# Tuning a nanobody against an Actinomycetota toxin

The target is the toxin component of a toxin-antitoxin system from Actinomycetota.

Target sequence: MKIHESARKHGVADEDIVHAIDHALVIDDIGEEPDRWLVLGPDRAANMLEVVVLTTVEGTQLAIHAMRMRPAYEQLLRS

Starting nanobody, numbered sequentially along the chain: QVQLVESGGALVQPGGSLRLSCAASGFTSSTISMRWYRQAPGKEREWVATINIGSGYTAYEDSVKGRFTISRDDARNTVYLQMNSLKPEDTAVYYCAKVDRERGGFYKDYSWGQGTQVTVSS

The predicted pose of the binder on its target:
Amino acid sequence: MKIHESARKHGVADEDIVHAIDHALVIDDIGEEPDRWLVLGPDRAANMLEVVVLTTVEGTQLAIHAMRMRPAYEQLLRS
Amino acid sequence: QVQLVESGGALVQPGGSLRLSCAASGFTSSTISMRWYRQAPGKEREWVATINIGSGYTAYEDSVKGRFTISRDDARNTVYLQMNSLKPEDTAVYYCAKVDRERGGFYKDYSWGQGTQVTVSS
């Protein structure tokens, strides 16, 4: 997993982004061209993060957004 | 082998309504979403709507927001597209797609149906 600078804009550490991806509770399909994924998972302190992962046509997986999970996404965890 | 069967396409007047169905042979633990696409003559296939199987989250292409609703019936392994306020520009072959997460990463595998024709014409 590579971390794009855009994923760091909200001050989430790279290690917390990776932790949330590795321990994801939700992985949703949110788009194509390129393939985009919404990941909801905990940071190392168990705070829920929202992360967007992009898969390029070359197959590179890149985190492009990360922040504390917004309340609107909480309902996705209860499904 | 996965099979997707679309149905419900018809000729309708502008402003009319139509419900498309997509019957799937079954969802697996790898299935993340179902989608509707459409292709008008001479145009590229375009995404219309997505429903995520685990979360239930839905998303729509801007031109159909507020008019189209994607839904699913887990008991029947069926996904629907309710289309209201139909316009001539909605005329297309509509395709159902099943999106699976490829093991070991963030990769999508697509399975496609054969399509159902929707024609909106006065």

All structures and binding effects described here come from computational prediction rather than measurement.

## G54→I, Y57→R and R101→F

Combining G54→I and Y57→R in CDR2 with R101→F in CDR3 gives a better predicted binder, which becomes the parent sequence. Where Y57 rests against target L76, R57 forms salt bridges with target D29 and E32, hydrogen-bonds to the D29 backbone and lies against target I30. Its positive charge plausibly suits this acidic stretch.

F101 keeps the old arginine's contact with target I27 but not W37, while position 54 grazes target D28 instead of S79. The whole nanobody also shifts, and no single replacement can take the credit.

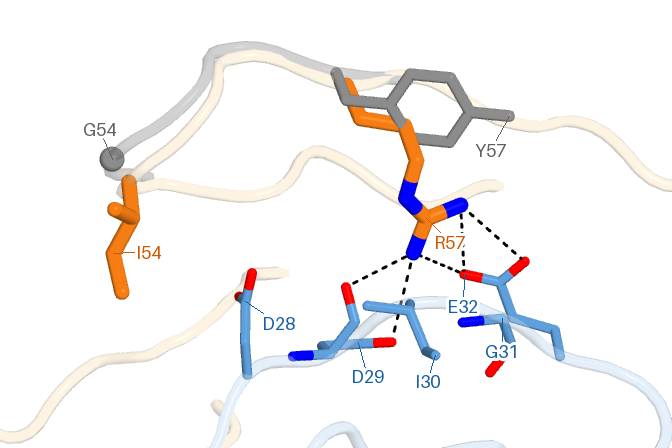
Y57→R and G54→I near target D28 to E32, with the old binder overlaid on the new pose, old side chains gray, new ones orange and target residues blue. In every panel, a dashed line is a polar contact in that particular model; only those that persist from model to model count as bonds in the text.

## G105→S

With G105→S in CDR3, the mutant is more likely to bind, by the model, and the serine is carried forward. Glycine has no steady partner, whereas serine brushes target I21, D22, A24 and I27. Nearby, the binder's F101 gains contact with target L25 and V26, and its R103 with target L25. Serine may help by settling the loop, since it is less flexible than glycine.

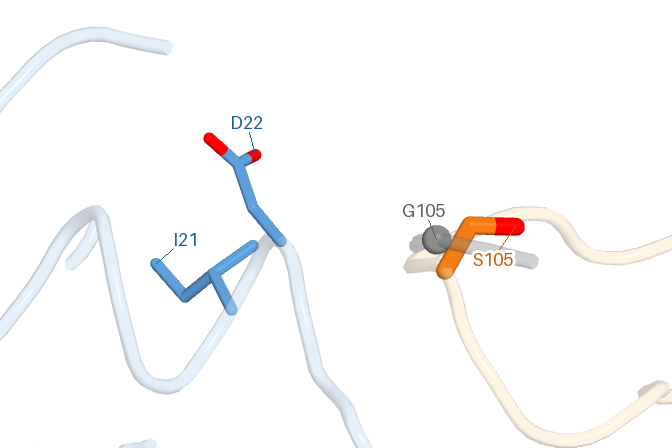
G105→S beside target I21 and D22.

## S33→N, T50→K and I54→R

S33→N in CDR1, with T50→K and I54→R in CDR2, makes a far poorer predicted binder, so the parent sequence stays. In the parent, S33 hydrogen-bonds to target D29 and T50 to target E32, while I54 skims target L76. The mutant cannot be placed reliably. Adding positive charge near acidic residues is evidently not enough, and the longer side chains may disturb close hydrogen bonds.

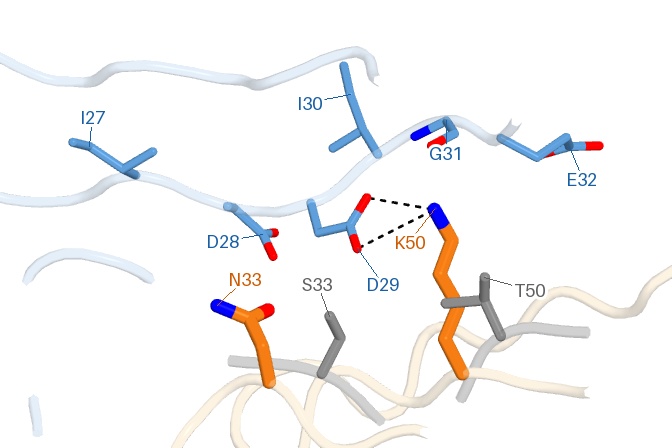
T50→K and S33→N along target I27 to E32.

## I32→F, F101→Q and K108→T

The mutant carrying I32→F in CDR1 and F101→Q and K108→T in CDR3 is much less likely to bind, by the model, and is dropped. The parent's I32 and K108 both lean on target I27 and W37, and its F101 covers target A24 to I27. No dependable complex emerges, perhaps because crowding at 32 and smaller, polar replacements at the other positions spoil this largely hydrophobic fit.

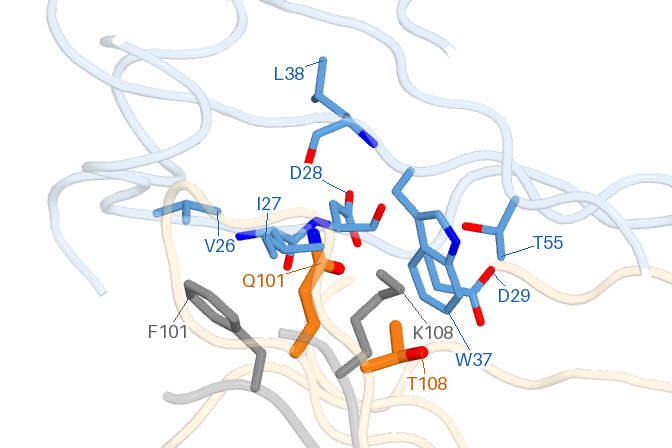
F101→Q and K108→T overlaid on the parent's pose, near target V26, I27, W37 and T55.

## R57→N, F101→R and Y107→E

Together, R57→N, F101→R and Y107→E yield a much poorer predicted binder, and none is kept. Asparagine lacks the charge that pairs R57 with target D29 and E32, and arginine at 101 puts a charge where a ring meets target L25 to I27. The binder's Y107, in CDR3, has no stable contact to lose. With the mutant's placement uncertain, the first two changes are only suspects.

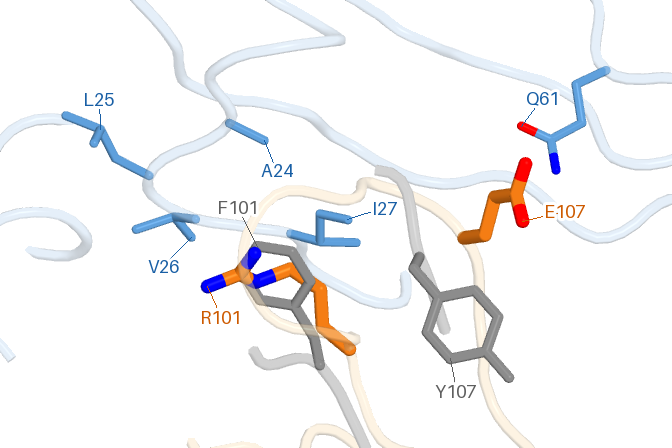
F101→R and Y107→E overlaid on the parent's pose, with target A24 to I27 and Q61.

## R57→Y, F101→R and S105→G

Restoring starting residues through R57→Y, F101→R and S105→G leaves the nanobody far less likely to bind, by the model. The parent sequence stands. The mutant gives up the charge facing target D29 and E32, the ring against target I27 and the serine near target I21. It has no convincing binding position despite differing from the start only by I54, so that isoleucine seems to offer no benefit alone.

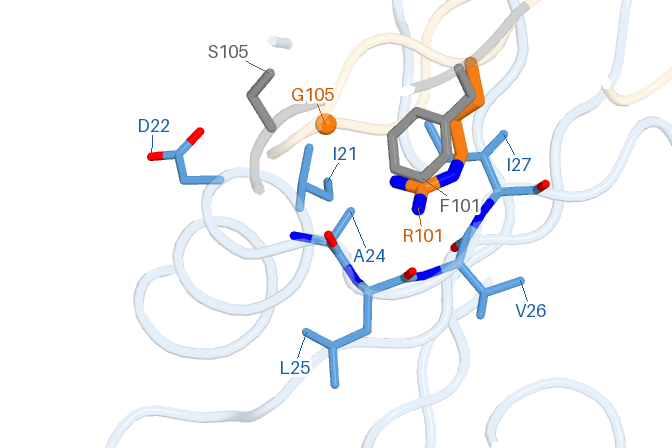
F101→R and S105→G overlaid on the parent's pose, near target I21, D22 and A24 to I27.

## S33→H, T50→N and K108→D

A far poorer predicted binder results from S33→H, T50→N and K108→D, and it is set aside. The first two replace the small hydroxyl side chains that bond to target D29 and E32. The third swaps lysine's long stem, which lies on target I27 and W37, for a short acid that an acidic surface may repel. The mutant's own contacts cannot be trusted.

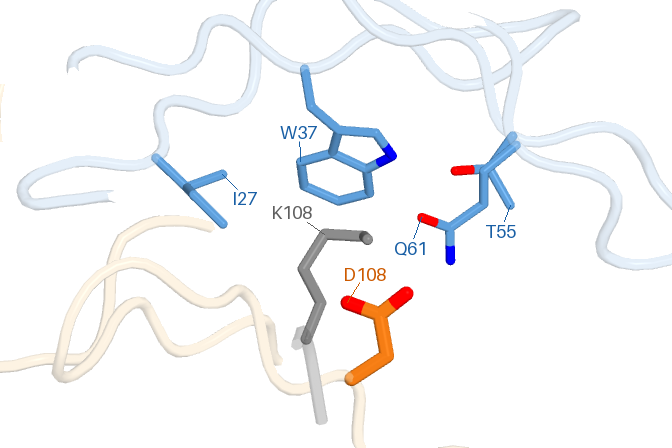
K108→D overlaid on the parent's pose, with target I27, W37, T55 and Q61.

## T50→R, G104→M and F106→Q

With T50→R in CDR2 and G104→M and F106→Q in CDR3, the mutant is about as likely to bind as before, by the model, and the parent sequence is retained. F106 fills a mostly hydrophobic patch formed by target M1, I21, I27, W37, V39, V53 and Q61, whereas Q106 only grazes target T55 and G59.

As the nanobody shifts, however, M104 reaches target I27 and W37, replacing glycine's backbone hydrogen bond to target A24 with one to T55. R50 trades threonine's hydrogen bond to target E32 for salt bridges with target D29 and E32. These gains may offset the lost ring.

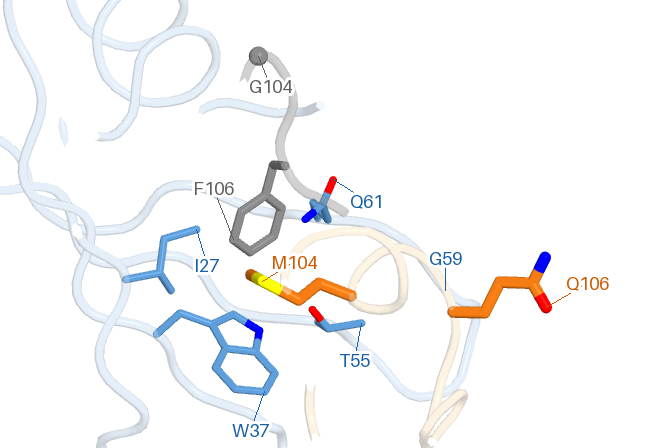
F106→Q and G104→M near target I27, W37, T55 and G59, with the old binder overlaid on the new pose.

## G104→Y, F106→L and Y110→T

The CDR3 replacements G104→Y, F106→L and Y110→T produce a much poorer predicted binder and are not adopted. Y104 loses the backbone bond to target A24 and merely brushes target D22. L106 reaches only target M1 and I21, and T110 lacks tyrosine's hydrogen bond to target D35 and its packing against target W37. The loop appears to loosen at several points at once.

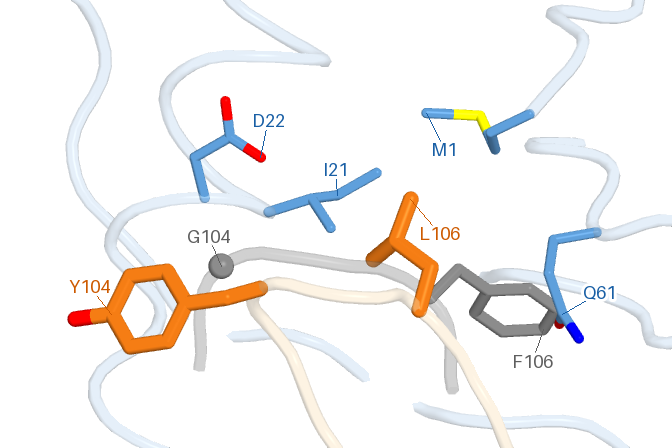
F106→L and G104→Y near target M1, I21, D22 and Q61, with the old binder overlaid on the new pose.

## R57→G, F101→R and S105→G

After R57→G, F101→R and S105→G, binding is far less likely, by the model, so the parent sequence holds. Glycine at 57 has no side chain to offer target D29 and E32, and CDR3 again loses the ring and serine that meet target I27. No reliable arrangement of the two proteins is found.

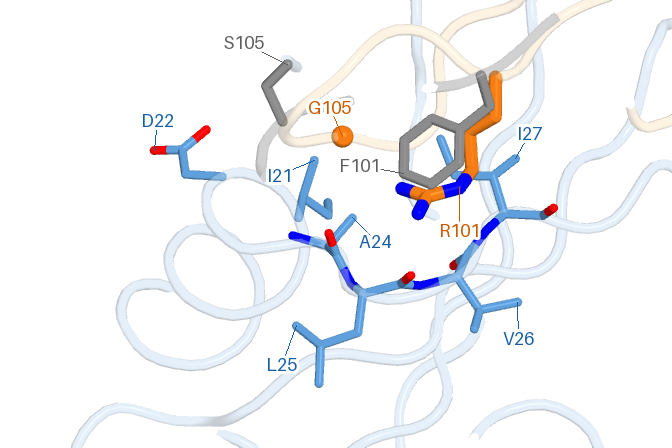
F101→R and S105→G superimposed on the parent's pose, beside target I21, D22 and A24 to I27.

## G104→L, S105→Y and K108→L

The mutant with G104→L, S105→Y and K108→L is a far poorer predicted binder and is discarded. L108 preserves lysine's packing against target I27 and W37, but neither L104 nor Y105 finds a steady partner. The backbone bond to target A24 disappears, and the binder's F101 loses target A24 and L25. Bulk at both 104 and 105 may distort the loop.

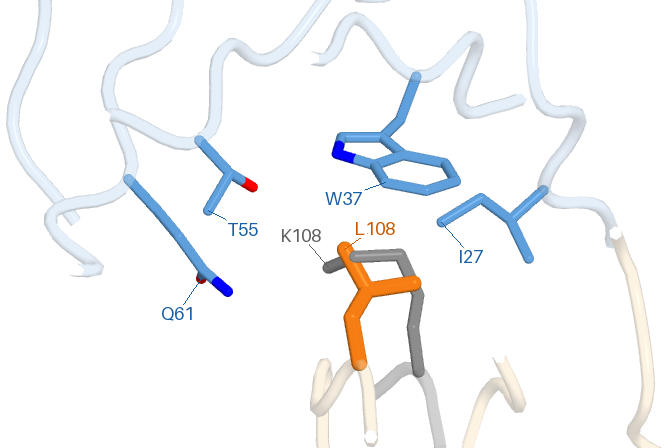
K108→L beside target I27, W37, T55 and Q61.

## R57→Y

On its own, R57→Y makes the nanobody much less likely to bind, by the model, so arginine stays. Neutral tyrosine cannot reproduce the salt bridges to target D29 and E32, and the mutant has no well-defined placement. This isolates R57 as important in the parent sequence, probably through its charge.

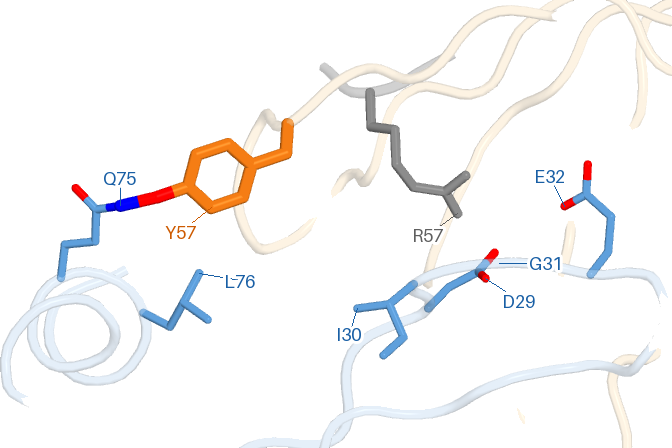
R57→Y with target D29 to E32, Q75 and L76.

## F101→R

F101→R alone gives a far poorer predicted binder, and phenylalanine is retained. Its ring lies along target A24, L25, V26 and I27, a nonpolar stretch that presumably suits it better than a charged group. Arginine does touch target I27 and W37 in the starting design, so the contacts do not fully explain why this mutant cannot be placed with confidence.

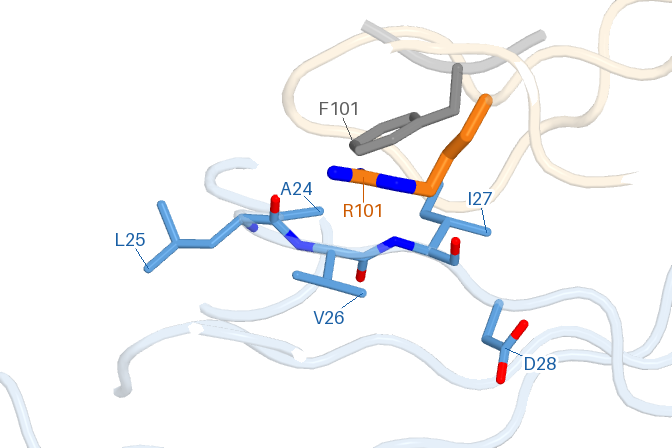
F101→R overlaid on the parent's pose, along target A24 to D28.

## I32→W, R103→F and G104→W

Introducing I32→W in CDR1 with R103→F and G104→W in CDR3 makes binding much less likely, by the model, and the parent sequence is unchanged. There, I32 sits against target I27 and W37, R103 touches target L25, and G104 bonds to the target's A24 backbone. Three large rings may overfill this space, though no trustworthy complex is available to show it.

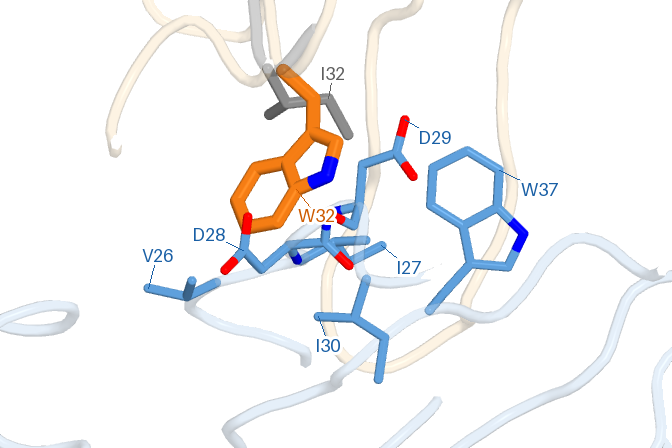
I32→W overlaid on the parent's pose, near target V26 to I30 and W37.

## N52→S, R103→P and F106→L

N52→S in CDR2, with R103→P and F106→L in CDR3, makes a better predicted binder, and all three enter the parent sequence. S52 keeps asparagine's hydrogen bond to target D28 but not the one to the D29 backbone. P103 gives up contact with target L25, though proline may stiffen the loop.

L106 covers less of the target than phenylalanine, yet holds on to target I21, I27, V39 and V53, and its backbone bonds to target Q61. The binder's I32 and I54 gain contact with target D28, while its R35 loses a salt bridge to target E32. The gain cannot be assigned to one replacement, and leucine's earlier showing alongside Y104 and T110 suggests that context matters.

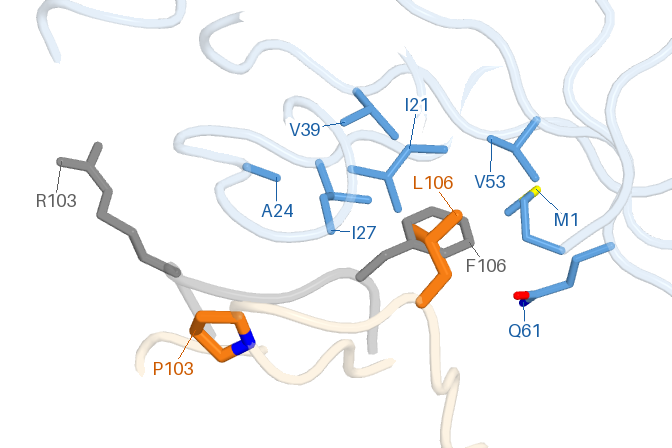
F106→L and R103→P near target I21, A24, I27, V39, V53 and Q61.

## S33→N, S52→E and V99→I

With S33→N, S52→E and V99→I, one in each CDR, the mutant is far less likely to bind, by the model, and is not kept. The parent's S33 and S52 hydrogen-bond to target D29 and D28, respectively, and its V99 rests on target W37. The mutant's placement is unresolved, but glutamate beside target D28 could be repelled, and the other replacements add bulk at close contacts.

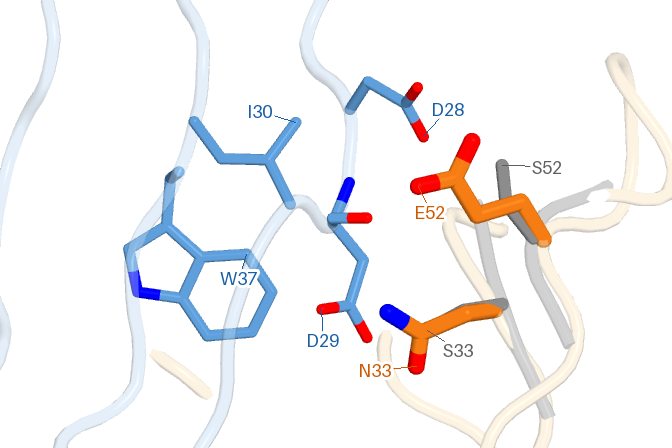
S52→E and S33→N overlaid on the parent's pose, with target D28, D29, I30 and W37.

## What this target wants from a binder

The best design carries N52→S, G54→I, Y57→R, R101→F, R103→P, G105→S and F106→L. It is a far better predicted binder than the start, with a confidently modelled interface.

Final sequence: QVQLVESGGALVQPGGSLRLSCAASGFTSSTISMRWYRQAPGKEREWVATISIISGRTAYEDSVKGRFTISRDDARNTVYLQMNSLKPEDTAVYYCAKVDFEPGSLYKDYSWGQGTQVTVSS

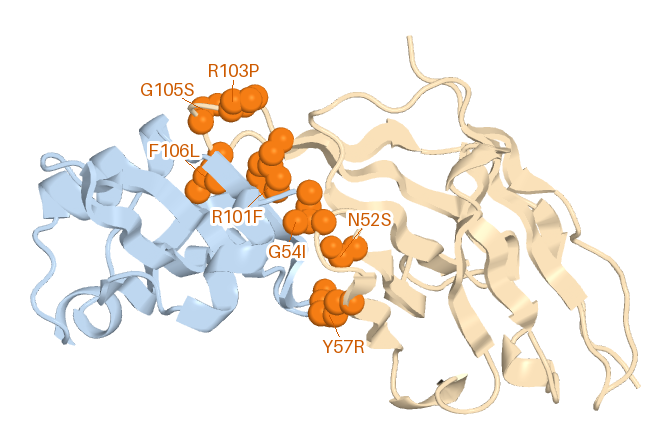
The final complex, with the target pale blue, the binder pale orange and side chains that differ from the start as orange spheres.

Against the target's acidic D28, D29, E32 and D35, the predictions favor arginines at binder positions 35 and 57, small hydrogen-bonding side chains at 33, 50, 52 and 55, and tyrosine at 110. Against the target's hydrophobic I21, I27, W37, V39 and V53, they favor nonpolar packing from the binder's I32, V99, F101 and L106, helped by K108. The evidence is clearest for R57, F101 and the lightly touching S105, each tested alone.

The predictions argue against removing the charge at binder position 57 or adding one at 101. More tentatively, because these replacements come in groups, they disfavor acids at 52 or 108 and larger side chains at 32 and 33. Glycine looks safest at 104, although methionine is tolerated in a mutant that sits differently on the target.